# Designing a minibinder against methylglyoxal synthase

Methylglyoxal synthase is a bacterial enzyme that converts dihydroxyacetone phosphate into methylglyoxal. The site addressed here is mostly helical, a hydrophobic patch bordered by polar and charged side chains. Structures and binding effects are all computed, so they are plausible estimates rather than measurements.

Target sequence: MNIALIAHDAKKKLMQNFCIAYRGILSKNDLYATGTTGRLIEEVTNLSVHKYLAGHLGGAQQLGAAIEHNEIDLVIFLRDPLTVKSHEPDVNNVMTLCDMHNIPVATNLASAELLIKSLDRGDLEWREMYK

Starting binder, 80 residues: DEAERIFEMIDELDRMTDPAEARRLMRETLRAIRRYARKARADPDVTENDLANVQLRIGALDALAEKLGDPDIQRGLRQI

This is the structural model for those sequences.
């Protein structure tokens, strides 16, 4: 399964800890992230992450295109609900793109944990019917 | 530090093939998570990130306990 990992700056440490905690599941899947988030994940895990450009250099648009073309199966977007920065990825745009293809998206840790466990049980295998 | 030791035990459990050894390590991991959670609840300066780090450890051990069919560990985690 193709998993996109996105985190606002304030949540990048939480994303690192999430990937450490669930490394056993994540290593069985293909991982995609913006350049900054991908490097941070690789610094604390032995996971292999496909890295787009840094988010402020067009990486968010590259990931958005992958979602729009139905190439991503699960999105984990650890958002900062207090962010006012325009340079950070827009969660509403990501959610809209996911809705176009019925792609599950988590915007907080509790949702991310539920979705990653569900993915590992095979609950997203129906997506292979439509690829 | 206890937070890091819990992650190390989770990683070891993920690689472990002997069911009896895995059950012993899961019980040890559960005890460590309980201590970690108690420290966080007792800390008047606890942050949302601190609580998220407790939740991560609970969730990760719960996933392993479900796969290995250990309902006692899952029940112990729900009591934290």
């Amino acid at each position: 399964m193709n998993i996109a990992l996105i985190a606002h700056d304030a949540k990048k440490k939480l994303m690192q800890n999430f990937c450490i905690a669930y490394r056993g599941i994540l290593s069985k899947n293909d991982l995609y992230a913006t350049g900054t988030t991908g490097r941070l994940i690789e610094e604390v895990t032995n996971l292999s992450v496909h890295k787009y450009l840094a988010g402020h250099l067009g990486g968010a648009q590259q990931l958005g295109a992958a979602i729009e073309h139905n190439e991503i199966d699960l999105v984990i977007f650890l958002r900062d609900p207090l962010t006012v920065k325009s340079h950070e990825p827009d969660v509403n745009n990501v959610m809209t793109l996911c809705d176009m293809h019925n792609i599950p998206v988590a915007t907080n840790l509790a949702s991310a944990e539920l979705l990653i466990k569900s993915l590992d049980r095979g609950d997203l295998e129906w997506r292979e019917m439509y690829k | 530090d206890e937070a890091e030791r819990i992650f190390e035990m989770i990683d070891e459990l993920d690689r472990m093939t002997d069911p009896a050894e895995a059950r012993r390590l899961m019980r040890e991991t559960l005890r460590a998570i309980r201590r970690y959670a108690r420290k966080a609840r007792a800390d008047p300066d606890v942050t949302e990130n601190d609580l998220a780090n407790v939740q991560l450890r609970i969730g990760a051990l719960d996933a392993l306990a479900e796969k290995l069919g250990d309902p006692d560990i899952q029940r112990g985690l729900r009591q934290i």

The binder's helix 3 lies across target F18, A21, Y22 and L109 and reaches toward target K117, D120 and R121. Helix 1 meets the target around I20. Each round makes replacements in the binder and compares the result with the best design so far.

## Round 1: F7Y, L56M, E66R

Binder F7 rests on target N17, I20 and A21. Binder L56 sits against target N17, F18, A21, Y22 and L109, and binder E66 forms a salt bridge with target R121.

When these replacements are introduced, predicted binding declines sharply. No reliable pose emerges. Arginine at 66 would face another positive charge, and methionine may fill the hydrophobic patch less snugly than leucine.

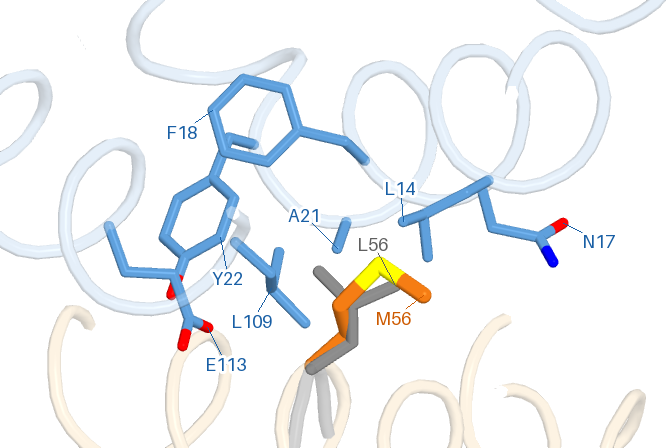
L56M near target F18, Y22 and L109, with the old side chain gray, the new one orange and target residues blue. Only one of the repeated predictions is pictured each time, with dashes for its possible hydrogen bonds; the description keeps to bonds found in a majority of the models.

## Round 2: N49D, L56E, K67R

Binder N49 grazes target K11, and binder L56 covers the hydrophobic patch. Binder K67 pairs with target D120 but lies near the like-charged target K28.

The computed verdict is a large loss, with no dependable placement. Glutamate at 56 is the likeliest cause, since burying a charge costs it the water around it.

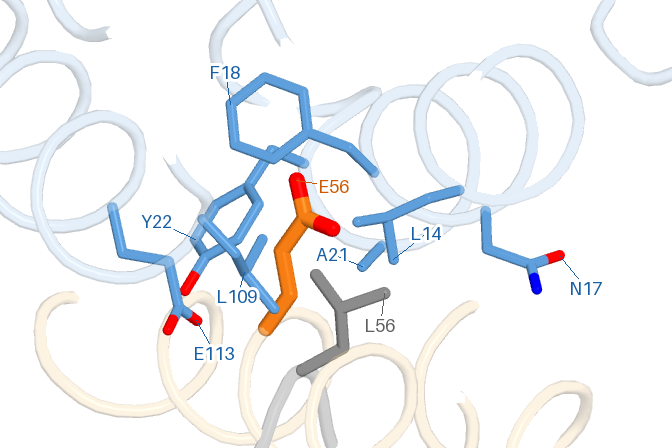
L56E laid onto the earlier pose, near target F18, A21, Y22 and L109.

## Round 3: F7A, E8Y, A63Y

Binder F7 leans on target N17, I20 and A21, binder E8 has no steady partner, and binder A63 touches target K117.

The takeaway is that predicted binding improves, and all three replacements are carried forward. Binder Y63 lies against target I25, K117, D120 and R121 and hydrogen-bonds to D120. Binder A7 only brushes target I20, and binder Y8 makes no lasting contact. Elsewhere, binder N49 gains a hydrogen bond to target N17 and binder L56 reaches target E113, while binder G59 and D62 lose their links to target Y22 and K117, respectively.

Tyrosine plausibly suits position 63 because its ring can lie along the hydrocarbon stems of lysine and arginine while its hydroxyl finds a polar partner. Its share of the gain is not isolated.

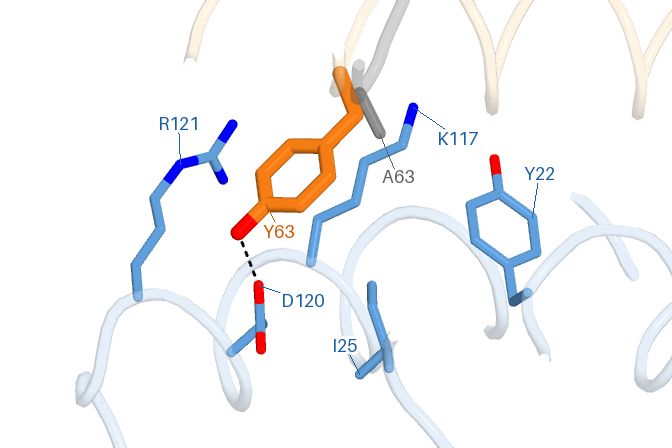
A63Y beside target I25, K117, D120 and R121.

## Round 4: R27K, Y36L, E48R

Binder R27 and Y36, in helix 2, have no steady target contact. Binder E48, in helix 3, forms a salt bridge with target K11.

With these replacements, predicted binding declines. None of the new side chains engages the target, though binder Q55 now touches target L109. The lost salt bridge is a likely cause, but the helix 2 changes could also affect the fold.

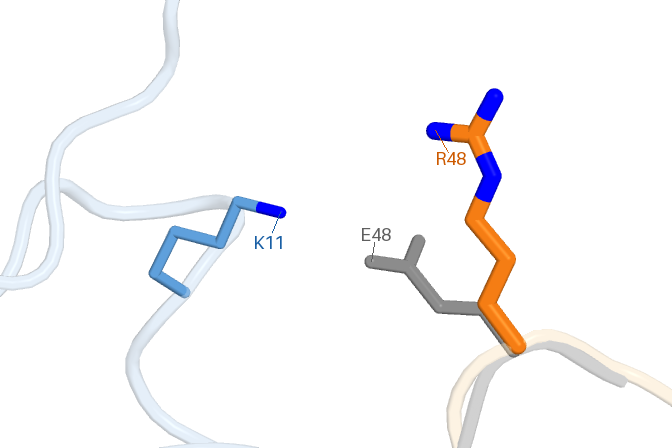
E48R near target K11.

## Round 5: A7Y, D11E, E66N

Binder A7 and D11 lightly touch target I20 and R23, respectively, and binder E66 pairs with target R121.

This set is predicted to be a large loss and yields no trustworthy pose. Asparagine cannot supply the charge that pairs with target R121. Tyrosine at 7 also appeared in round 1, although phenylalanine fitted there, so bulk alone is an incomplete explanation.

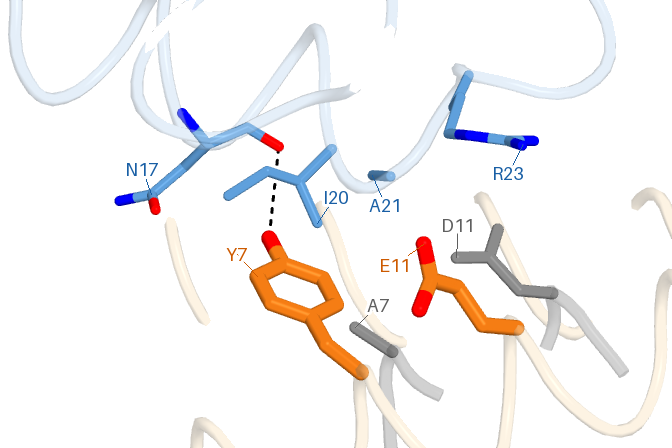
A7Y and D11E near target N17, I20, A21 and R23.

## Round 6: N49K, G59Y, A60W

Binder N49 touches target K13 and hydrogen-bonds to target N17. Binder G59 and A60 make backbone hydrogen bonds to target K117 and Y22, respectively, and A60 also nestles against that tyrosine.

The upshot is that modelled binding deteriorates badly, with no convincing complex. The backbone bonds imply a close approach, which two large rings would probably obstruct.

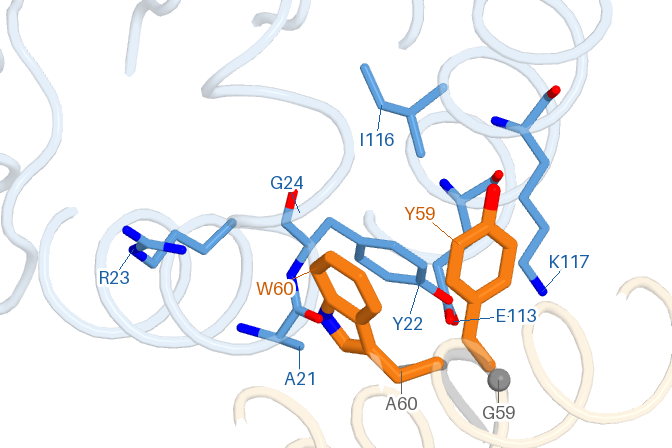
G59Y and A60W laid onto the earlier pose, near target Y22, E113 and K117.

## Round 7: A52I, A60E, Y63Q

Binder A52 skims target L14 and L109, binder A60 sits against target Y22, and binder Y63 spans target I25, K117, D120 and R121.

Once these go in, expected binding drops steeply and the pose is uncertain. Glutamate likely crowds position 60, and glutamine lacks tyrosine's broad packing surface.

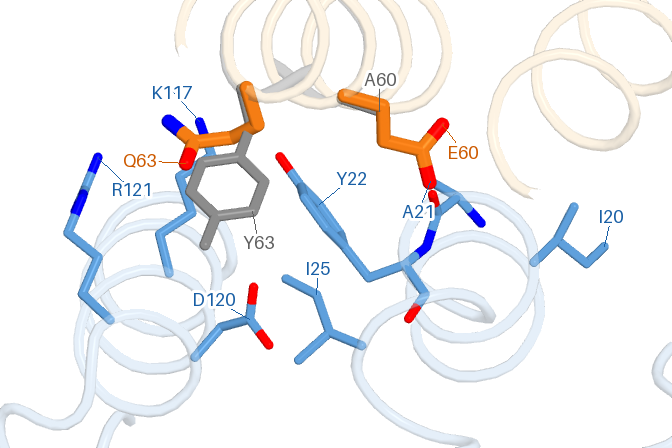
Y63Q and A60E laid onto the earlier pose, near target Y22, I25, K117 and D120.

## Round 8: I10Q, A60G, E66K

Binder I10 just reaches target A21, while binder A60 and E66 meet target Y22 and R121, respectively.

The predicted verdict is a heavy loss, without a settled pose. Glycine removes the packing methyl group and tends to loosen helices, and lysine at 66 may repel target R121.

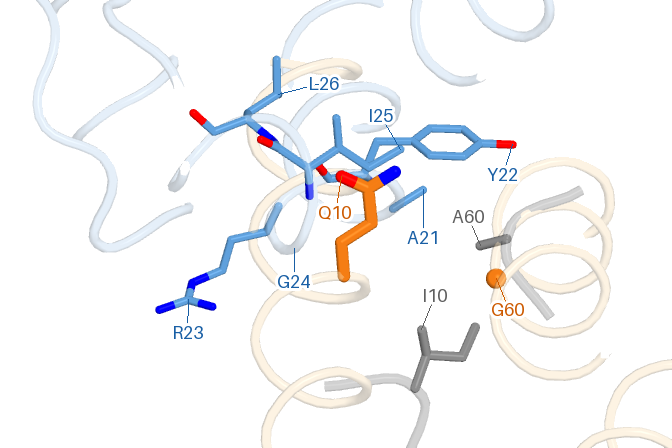
A60G and I10Q laid onto the earlier pose, near target A21, Y22 and R23.

## Round 9: I10T, L56F, A60N

Binder I10 grazes target A21, binder L56 fills the hydrophobic patch, and binder A60 abuts target Y22.

Here, predicted binding deteriorates greatly, and the binder finds no reliable position. Phenylalanine keeps position 56 hydrophobic, but its rigid ring, or the larger asparagine one turn along, may not fit.

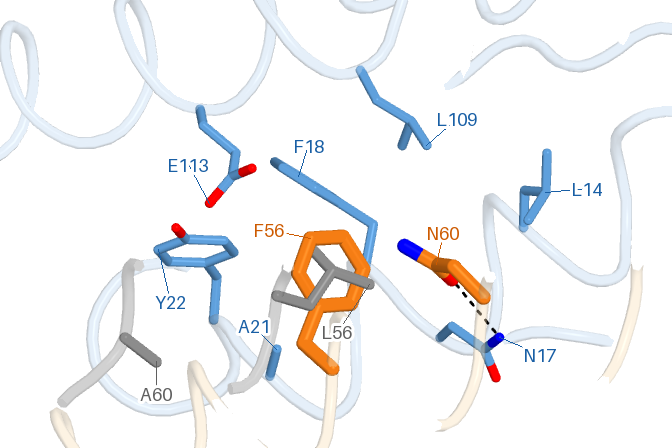
L56F and A60N near target F18, A21, Y22 and L109.

## Round 10: E48S, L56R, K67E

Binder E48 pairs with target K11, binder L56 lies on the hydrophobic patch, and binder K67 is near target K28.

When these are introduced, computed binding falls sharply, leaving no credible pose. Any relief of repulsion at 67 is presumably outweighed by placing a charge on the patch and giving up the salt bridge at 48.

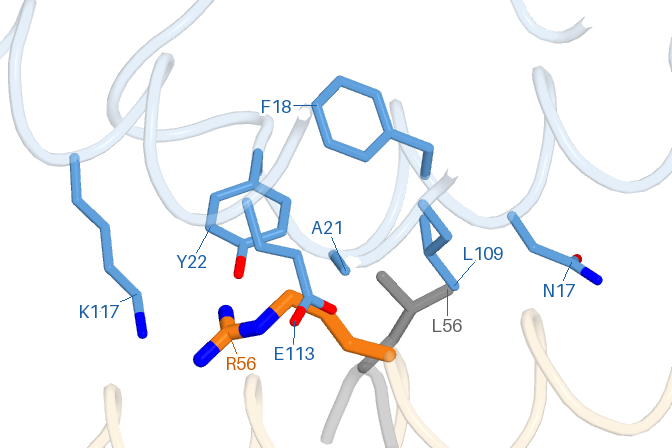
L56R near target F18, Y22, L109 and E113.

## Round 11: E48K, A60Y, E66Y

Binder E48 and E66 form salt bridges with target K11 and R121, respectively. Between them, binder A60 touches target Y22.

The model's verdict is a large loss, with the placement unresolved. Both acidic anchors are removed and a ring enters a tight space, any of which could be responsible.

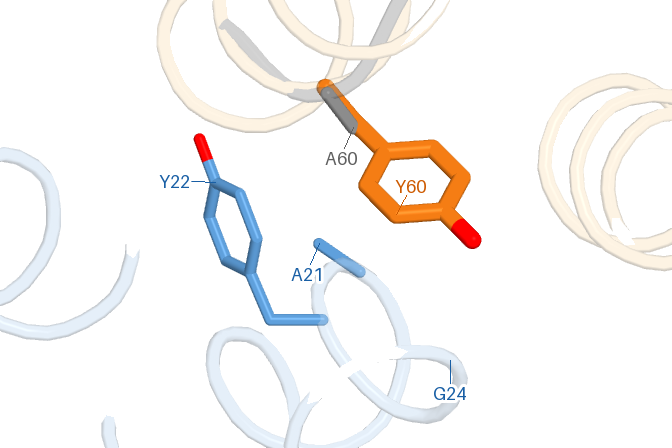
A60Y laid onto the earlier pose, near target A21, Y22 and G24.

## Round 12: E48D, N53E, A60L

Binder E48 pairs with target K11, binder N53 hydrogen-bonds to target N17, and binder A60 meets target Y22.

The takeaway is much weaker predicted binding and no dependable pose. Leucine may be too large at 60, although aspartate's shorter reach and the new charge at 53 could contribute.

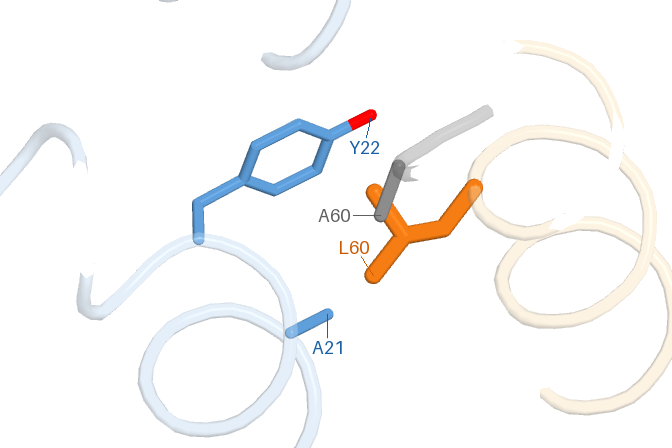
A60L beside target A21 and Y22.

## Round 13: A60S, E66F, K67V

Binder A60 rests on target Y22, binder E66 pairs with target R121, and binder K67 neighbors target K28.

With this set, predicted binding declines steeply and no clear pose forms. Serine is small, but more polar and less helix-friendly than alanine. The salt bridge at 66 is also forfeited, so serine's own effect is uncertain.

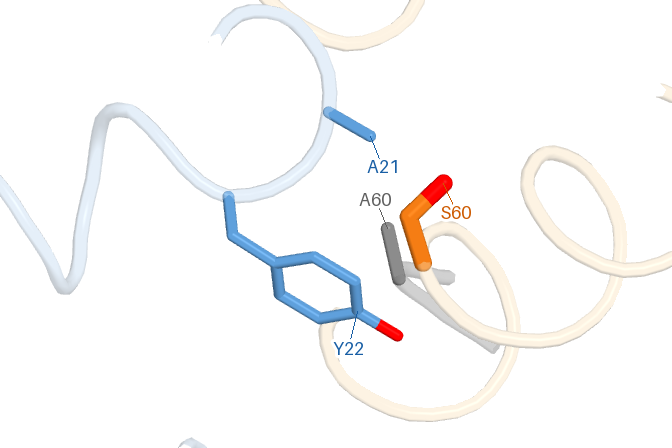
A60S beside target A21 and Y22.

## Round 14: A7E, A60I, Y63E

Binder A7 brushes target I20, binder A60 contacts target Y22, and binder Y63 packs around target K117 and bonds to target D120.

The computed verdict is a severe loss, without a reliable complex. Branched isoleucine probably crowds position 60, and glutamate at 63 trades a ring for an acid near target D120.

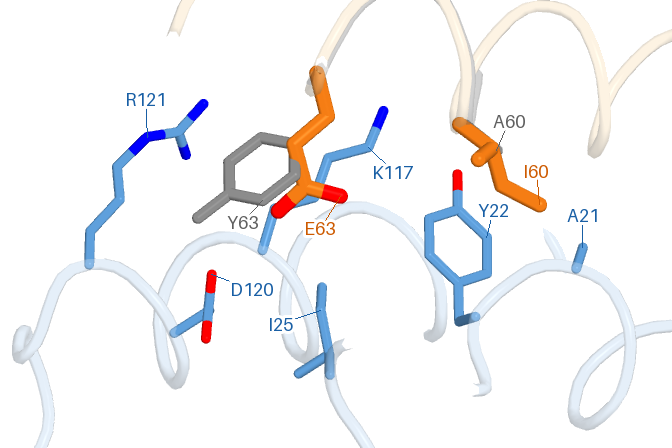
Y63E and A60I laid onto the earlier pose, near target Y22, K117, D120 and R121.

## Round 15: E4R, R57L, D62Y

Binder E4 and D62 have no steady target contacts. Binder R57 lightly touches target N17, I20 and A21.

The upshot is that predicted binding improves greatly, and this becomes the best design so far. Binder R4 hydrogen-bonds to target Q16 and N17 and lies along target Q16 and I20. Binder L57 and Y62 make no lasting contact. Binder A7 and Y8 now settle against target I20, and Y8 bonds to the backbone of target V44. Binder N49 loses its bond to target N17, and binder Q55 and L56 let go of target E113.

Arginine's long stem and hydrogen-bond donors seem to draw helix 1 into the interface, though the other two replacements may help indirectly.

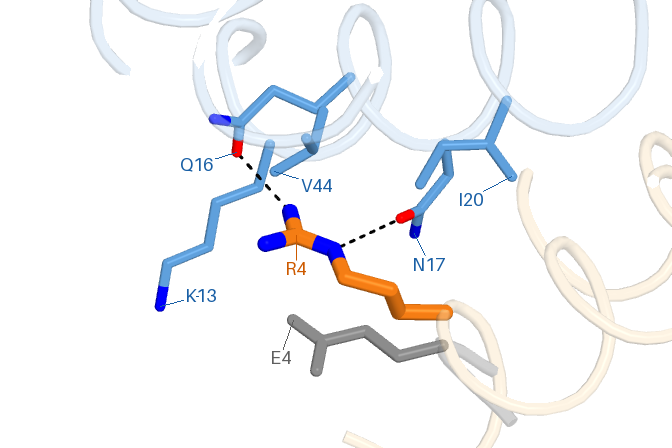
E4R near target Q16, N17 and I20, with the old binder laid onto the new pose.

## Round 16: I10M, D11L, E66I

Binder I10 grazes target A21. Binder D11 and E66 form salt bridges with target R23 and R121, respectively.

When these are introduced, predicted binding declines sharply. Binder M10 still grazes target A21, binder L11 touches target R23 without charge pairing, and binder I66 has no steady partner. Binder Y63 also loses its packing, and binder K67 its salt bridge, with target D120. These arginines appear to favor acidic partners over hydrophobic ones.

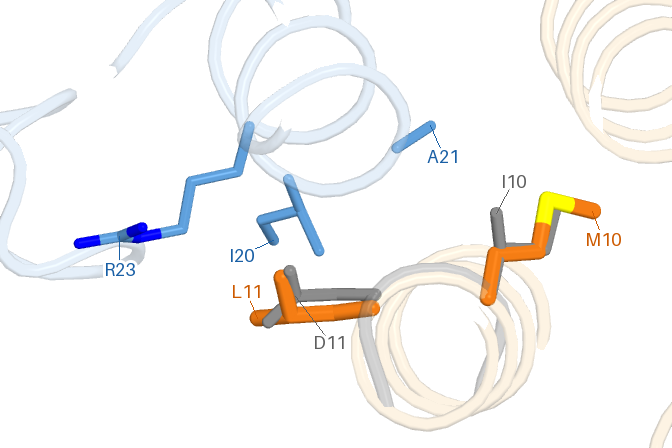
D11L and I10M near target I20, A21 and R23.

## Round 17: Y8V, D11E, K67R

Binder Y8 rests on target I20 and bonds to the target V44 backbone. Binder D11 and K67 pair with target R23 and D120, respectively.

The predicted verdict is a loss. Binder V8 only skims target I20, binder E11 touches target I20 and R23 without a salt bridge, and binder R67 disengages. Binder L56 and Y63 lose some packing too. Valine lacks tyrosine's reach and hydroxyl, and the missing salt bridges suggest that geometry matters as well as charge.

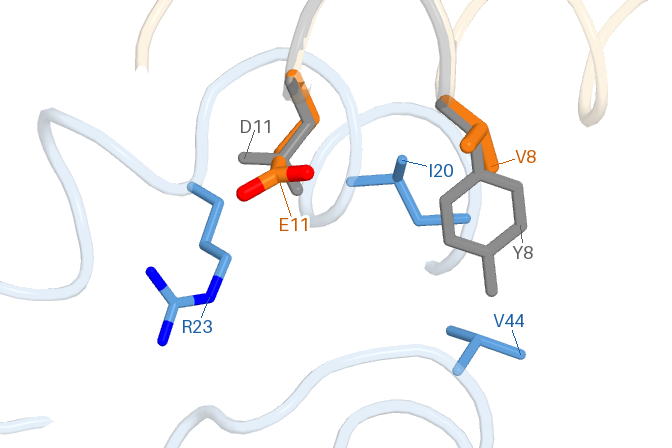
D11E and Y8V near target I20, R23 and V44.

## Round 18: Y8N, N49H, N53L

Binder Y8 contacts target I20 and V44. Binder N49 hydrogen-bonds to target K11 and the target A10 backbone, and binder N53 to target N17.

The takeaway is that modelled binding deteriorates greatly. The pose shifts: binder N8 bonds to target R23, binder H49 touches target K13 and L14 and makes a backbone bond to target N17, and binder L53 merely rests on N17. Despite some new contacts elsewhere, binder R4 loses its bonds to target Q16 and N17. The original polar network probably holds both helices in register.

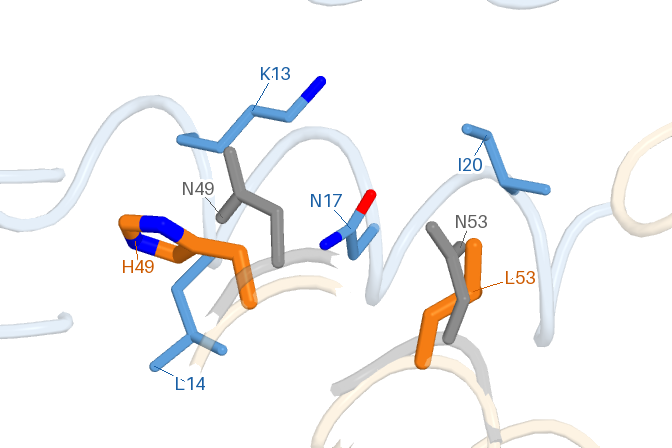
N49H and N53L near target K13, L14 and N17, with the old binder laid onto the new pose.

## The resulting design

The best design overall comes from round 15 and carries E4R, F7A, E8Y, R57L, D62Y and A63Y. It is predicted to bind far better than the start, with a confidently modelled interface.

Final binder: DEARRIAYMIDELDRMTDPAEARRLMRETLRAIRRYARKARADPDVTENDLANVQLLIGALYYLAEKLGDPDIQRGLRQI

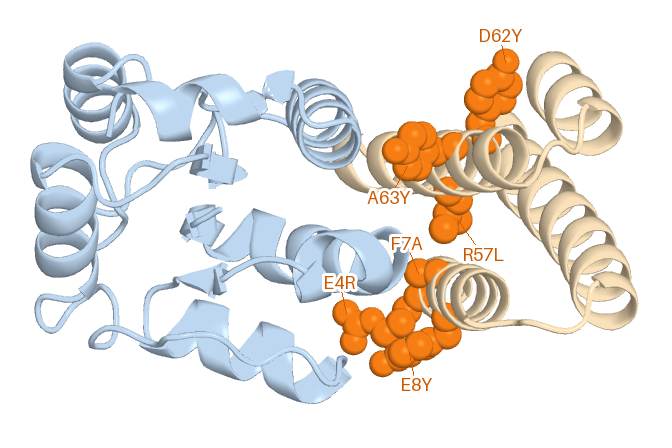
The final complex, with the target pale blue, the binder pale orange and side chains that differ from the start as orange spheres.

## What the target wants from a binder

The predictions favor a close-fitting helix 3, with leucine at 56 on the hydrophobic patch, glycine at 59 and alanine at 60 beside target K117 and Y22, and tyrosine at 63 across target I25, K117, D120 and R121. On helix 1, they favor arginine at 4 for target Q16 and N17, with alanine at 7 and tyrosine at 8 against target I20.

Around the rim, they favor binder D11, E48 and E66 opposite target R23, K11 and R121, and binder K67 opposite target D120. Asparagines at 49 and 53 supply hydrogen bonds.

They disfavor charge or altered shape at 56, bulk at 59, any tested departure from alanine at 60, and removal of the rim's acids. Because replacements always came in groups, each single-position preference remains an inference.